Mutations of a nanobody against an alpha amylase inhibitor

Target, the alpha amylase inhibitor of Actinokineospora globicatena: MMKTLRAVTATVVVAGGLIAGAAPAQALQNCFAWINGTKNAHATCNSGGGALHELEALAYCRNTNGSTFTVTGNTVTGVSSVSTASCPGSSVVYDKSYLLG

Starting nanobody, numbered sequentially along the chain: QVQLVESGGGLVQAGGSLRLSCAASGLTLSNAENGWFRQAPGKEREFVAAINWDGSLNYADSVKGRFTISRDNSKNTQYLQMNSLKPEDTAVYYCAAIRFFGSSGKTGLVYWGQGTQVTVSS

All structures and outcomes here were computed, and none was measured in a laboratory.

1. Note on proline, valine and isoleucine in place of Gly108, Leu109 and Val110 in CDR3: predicted binding fell sharply. Backbone hydrogen bonds to target Val82 and Ser80 survived, and Ile110 reached target Trp34, but Val109 only grazed the surface. Binder Phe100 lost target His42 and Val82, and binder Lys106 lost its bond to target Thr84, suggesting a displaced loop.

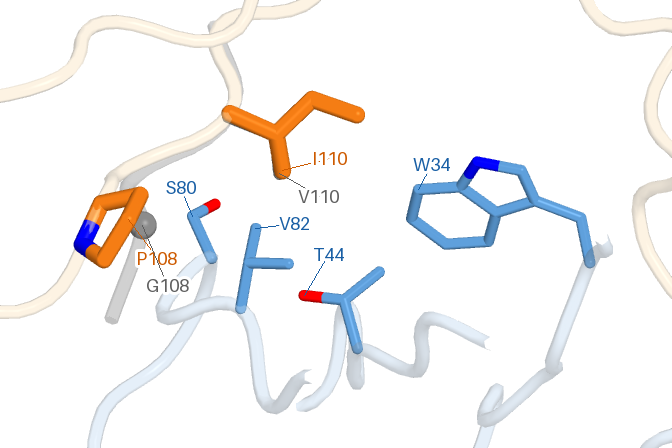
Ile110 and Pro108 near target Trp34, Thr44, Ser80 and Val82, with old side chains gray, new ones orange and target residues blue. In every panel, a dashed line is a polar contact in that particular model; the text follows the consensus of the predictions, so the two can differ.

2. With proline in place of Ala50 in CDR2, and arginine and asparagine in place of Gly108 and Leu109, predicted binding deteriorated greatly. Ala50 had only brushed target Asn36, whereas the CDR3 pair had held target Val82 and Ser80. The mutant could not be placed reliably, leaving its contacts unknown.

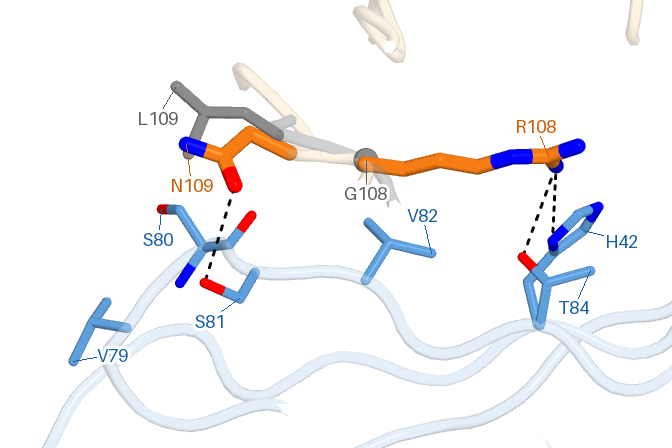
Arg108 and Asn109 near target His42, Val79 to Val82, and Thr84.

3. For the mutant with tyrosine, serine and arginine in place of Phe100, Gly108 and Leu109, computed affinity declined steeply. The Phe100 ring had rested against target His42 and Val82. No dependable arrangement emerged, and the three CDR3 mutations could not be judged separately.

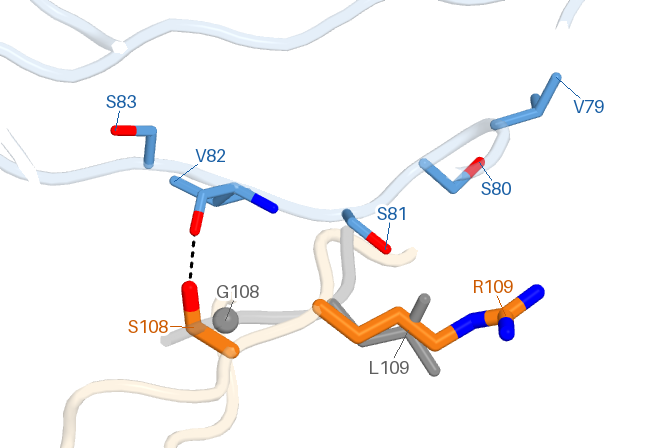
Arg109 and Ser108 beside target Val79 to Ser83.

4. The mutant with only proline in place of Gly108 was predicted to bind far less tightly than the working design, still the starting sequence. Glycine had bonded backbone to backbone with target Val82, and the mutant's position was uncertain. Proline restricts the backbone and may have denied the loop a shape it needed.

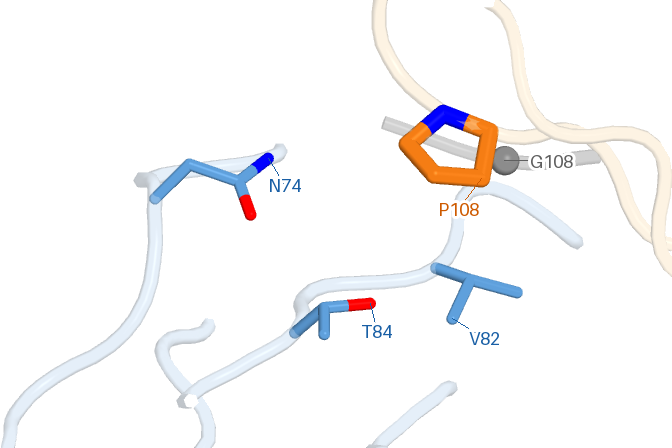
Pro108 near target Asn74, Val82 and Thr84.

5. Carrying leucine in place of Gly108, the binder was expected to attach much less firmly. Again the pairing with target Val82 gave way to an unresolved complex. Leucine retains the backbone NH that proline lacks, so the difficulty seemed broader than proline's peculiar chemistry.

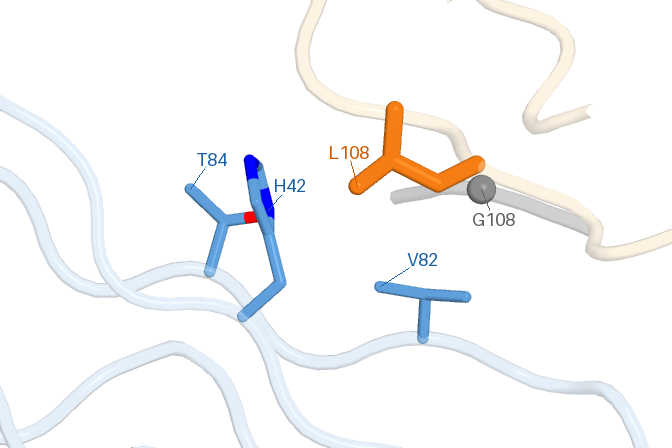
Leu108 near target His42, Val82 and Thr84.

6. Note on arginine in place of Gly108: modelled binding dropped heavily, with no trustworthy placement against target Val82. Rigid, hydrophobic and charged replacements had now fared alike. The position probably needed glycine's small size or its access to unusual backbone angles.

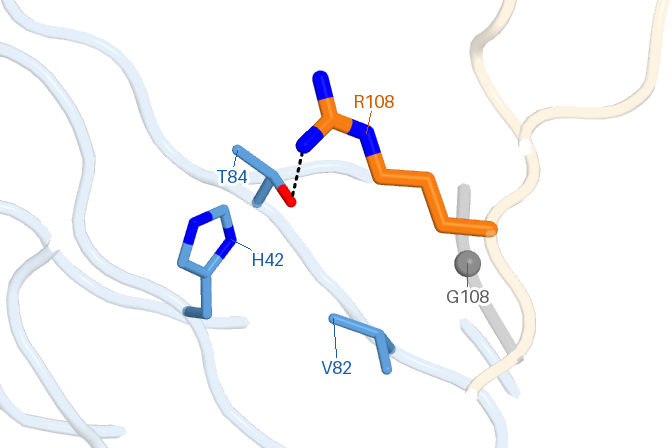
Arg108 near target His42, Val82 and Thr84.

7. With glycine in place of Lys106 in CDR3, predicted binding worsened markedly. The backbone still bonded to target Thr84, but the packing against that residue disappeared, and a new bond from binder Asn58 to the backbone of target Ile35 did not compensate. Lysine's long aliphatic stem may have both covered the threonine and steadied the loop.

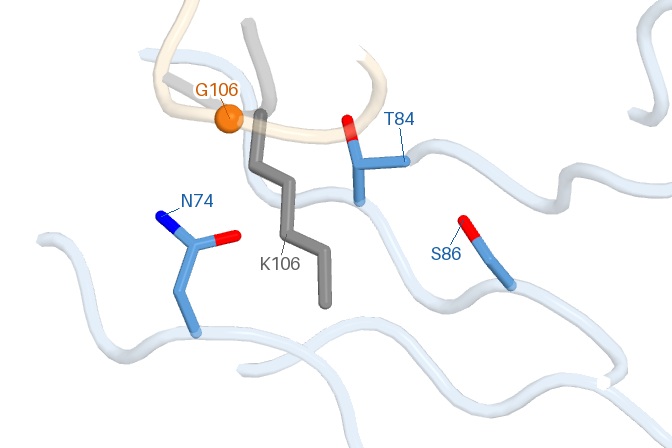
Gly106 near target Asn74, Thr84 and Ser86.

8. For the mutant with tyrosine, phenylalanine and leucine in place of Ala50, Gly108 and Val110, computed affinity declined severely. Val110 had lain against target Thr44, Ser80 and Val82, but no credible structure showed whether leucine could do so. Given the single mutants, losing Gly108 may have been enough.

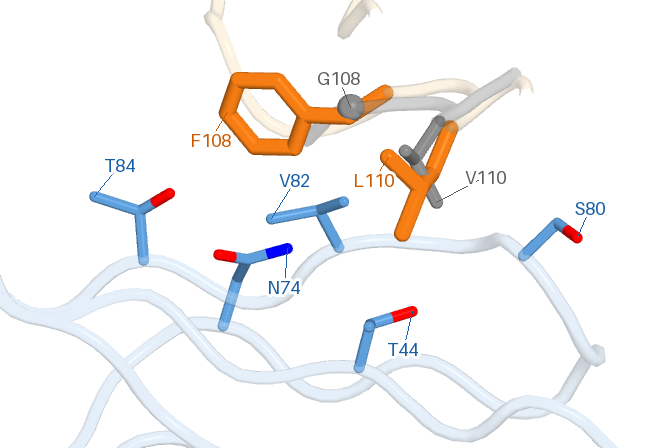
Leu110 and Phe108 near target Thr44, Asn74, Ser80, Val82 and Thr84.

9. The mutant with histidine in place of Leu109 was predicted to bind more tightly, and became the working design. Both side chains lay against target Ser80, so the contacts did not explain the gain. A polar ring may have suited this serine-rich strand edge better than a purely hydrophobic chain.

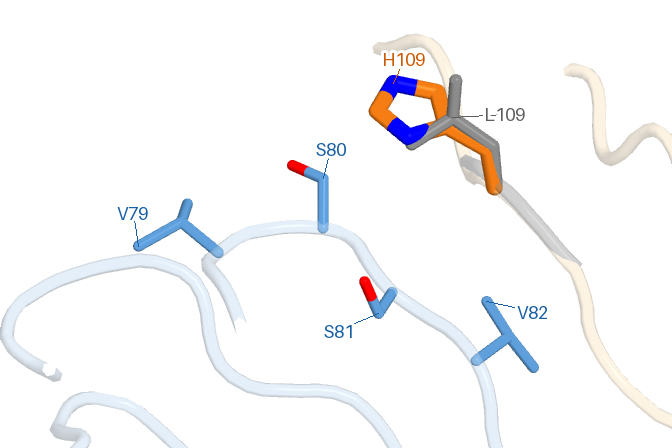
His109 beside target Val79, Ser80, Ser81 and Val82.

10. Carrying isoleucine in place of Asn52 in CDR2, the binder was expected to attach about as firmly as the working design. A hydrogen bond to target Asn36 was exchanged for nonpolar contact with the same residue, apparently an even trade. The mutation was not kept.

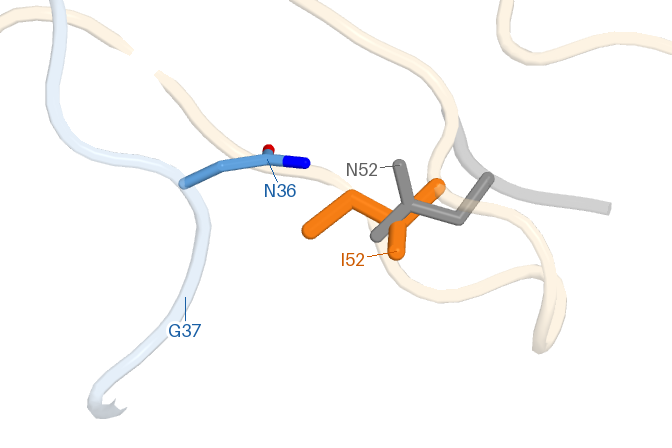
Ile52 near target Asn36 and Gly37.

11. Note on tyrosine in place of Ala32 in CDR1, aspartate in place of Asn52 and tryptophan in place of Phe100: predicted binding rose, and all three entered the working design. Trp100 covered target His42 and Val82 as phenylalanine had, perhaps more fully with its larger ring. Position 32 still made no steady contact, Asp52 lacked the bond to target Asn36, and binder Ile98 left target Trp34. No single mutation could be credited.

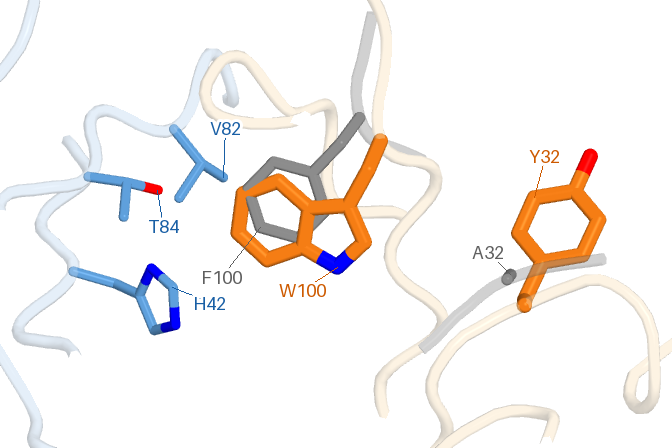
Trp100 and Tyr32, shown with target His42, Val82 and Thr84.

12. With aspartate in place of Asn31 in CDR1, and isoleucine in place of both Trp53 and Leu57 in CDR2, predicted binding improved, and this mutant became the working design. None of these positions touched the target consistently before or after. Binder Asp52 gained a hydrogen bond to target Asn36, while binder Asn58 stopped packing against it but kept its own bond. The benefit was presumably indirect, perhaps through loop shape.

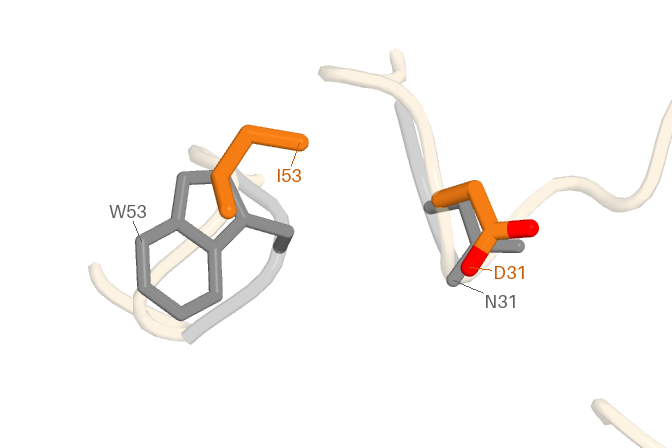
Asp31 and Ile53, with no target residue close enough to be drawn.

13. For the mutant with lysine, aspartate and leucine in place of Glu33 (CDR1), Asn58 (CDR2) and Val110, computed affinity declined sharply. Glu33 and Asn58 had both hydrogen-bonded to target Asn36, and Val110 had paired with target Ser80. The mutant had no reliable placement. Altered charges around Asn36 or a poorer fit of leucine could each have contributed.

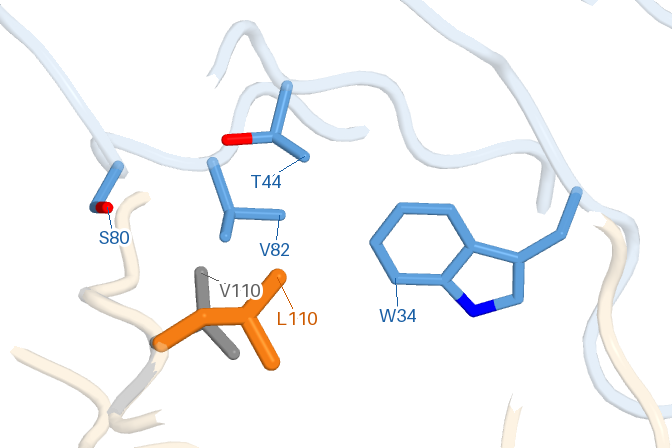
Leu110 near target Trp34, Thr44, Ser80 and Val82.

14. The mutant with phenylalanine, arginine and proline in place of Asp52, Gly108 and Val110 was predicted to bind far less tightly. The original residues had bonded to target Asn36, Val82 and Ser80, respectively, and the new complex was poorly defined. Arg108 had already been costly alone, and proline's missing NH may also have hindered backbone pairing at 110.

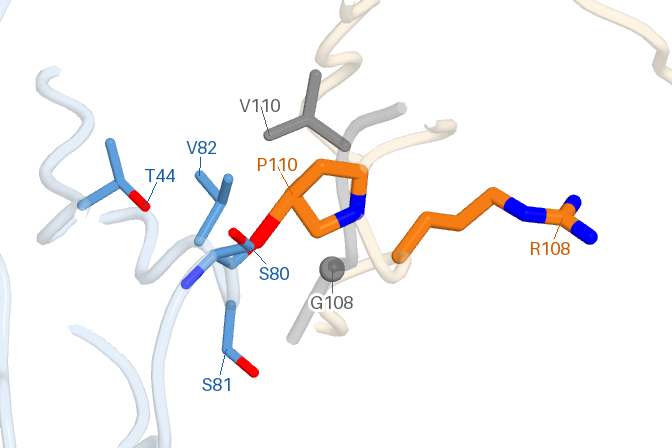
Pro110 and Arg108 near target Thr44, Ser80, Ser81 and Val82.

15. Carrying asparagine, arginine and aspartate in place of Asp52, Lys106 and Thr107, the binder was expected to attach with roughly equal firmness, and the working design stood. Asn52 kept the bond to target Asn36, which binder Phe47 now also touched. Arg106 retained packing and hydrogen bonding with target Thr84, though not the backbone-to-backbone bond, consistent with a long side chain serving there. Asp107 lost threonine's bond to target Asn74 and only skimmed the surface.

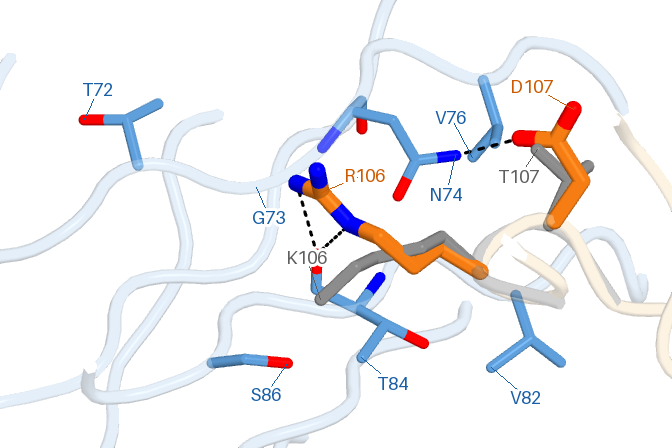
Arg106 and Asp107 near target residues including Asn74, Val76, Val82 and Thr84.

16. Note on aspartate in place of Asn58 and proline in place of both Gly108 and Val110: predicted binding fell greatly. These positions had bonded to target Asn36, Val82 and Ser80, and the mutant could not be positioned with confidence. Two prolines probably distorted the CDR3 segment that paired with the target strand.

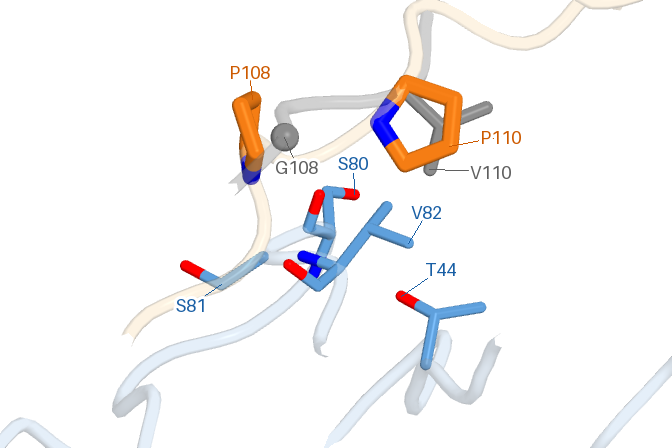
Pro110 and Pro108 laid onto the earlier design's pose, near target Thr44, Ser80, Ser81 and Val82.

The best design overall was mutant 12, which carried Asp31, Tyr32, Asp52, Ile53, Ile57, Trp100 and His109. Its interface was modelled with confidence, and it was predicted to bind far better than the starting nanobody.

Final sequence: QVQLVESGGGLVQAGGSLRLSCAASGLTLSDYENGWFRQAPGKEREFVAAIDIDGSINYADSVKGRFTISRDNSKNTQYLQMNSLKPEDTAVYYCAAIRWFGSSGKTGHVYWGQGTQVTVSS

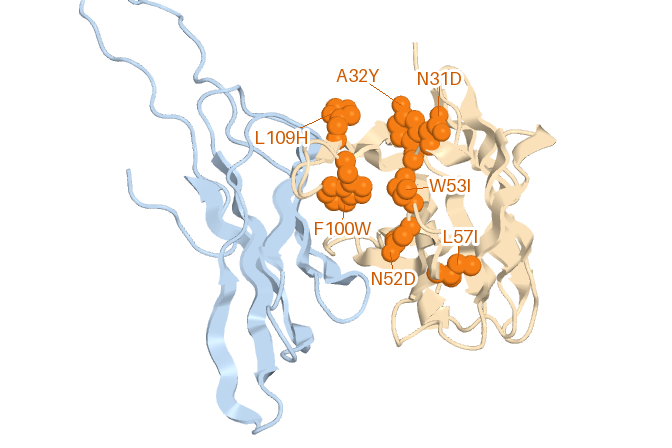
The final complex, with the target pale blue, the binder pale orange and side chains that differ from the start as orange spheres.

The predictions favored a CDR3 whose backbone paired with target Ser80, Val82 and Thr84, through binder positions 110, 108 and 106. They favored glycine at 108, a long side chain such as lysine or arginine at 106, histidine over leucine at 109, and an aromatic ring at 100 against target His42 and Val82. Valine remained at 110, although it was never mutated alone.

Target Asn36 was met by the polar binder residues Glu33, Asp52 and Asn58, with position 52 also tolerating isoleucine. Framework residues Phe37, Glu44, Arg45, Phe47 and Trp112 together covered target Phe32 and Trp34, and Trp112 bonded to target Asn46, but none of these was varied. The predictions most clearly disfavored replacing Gly108 or removing the side chain at 106. Mutants with proline at 110 or aspartate at 58 also fared poorly, though only in combination with other mutations.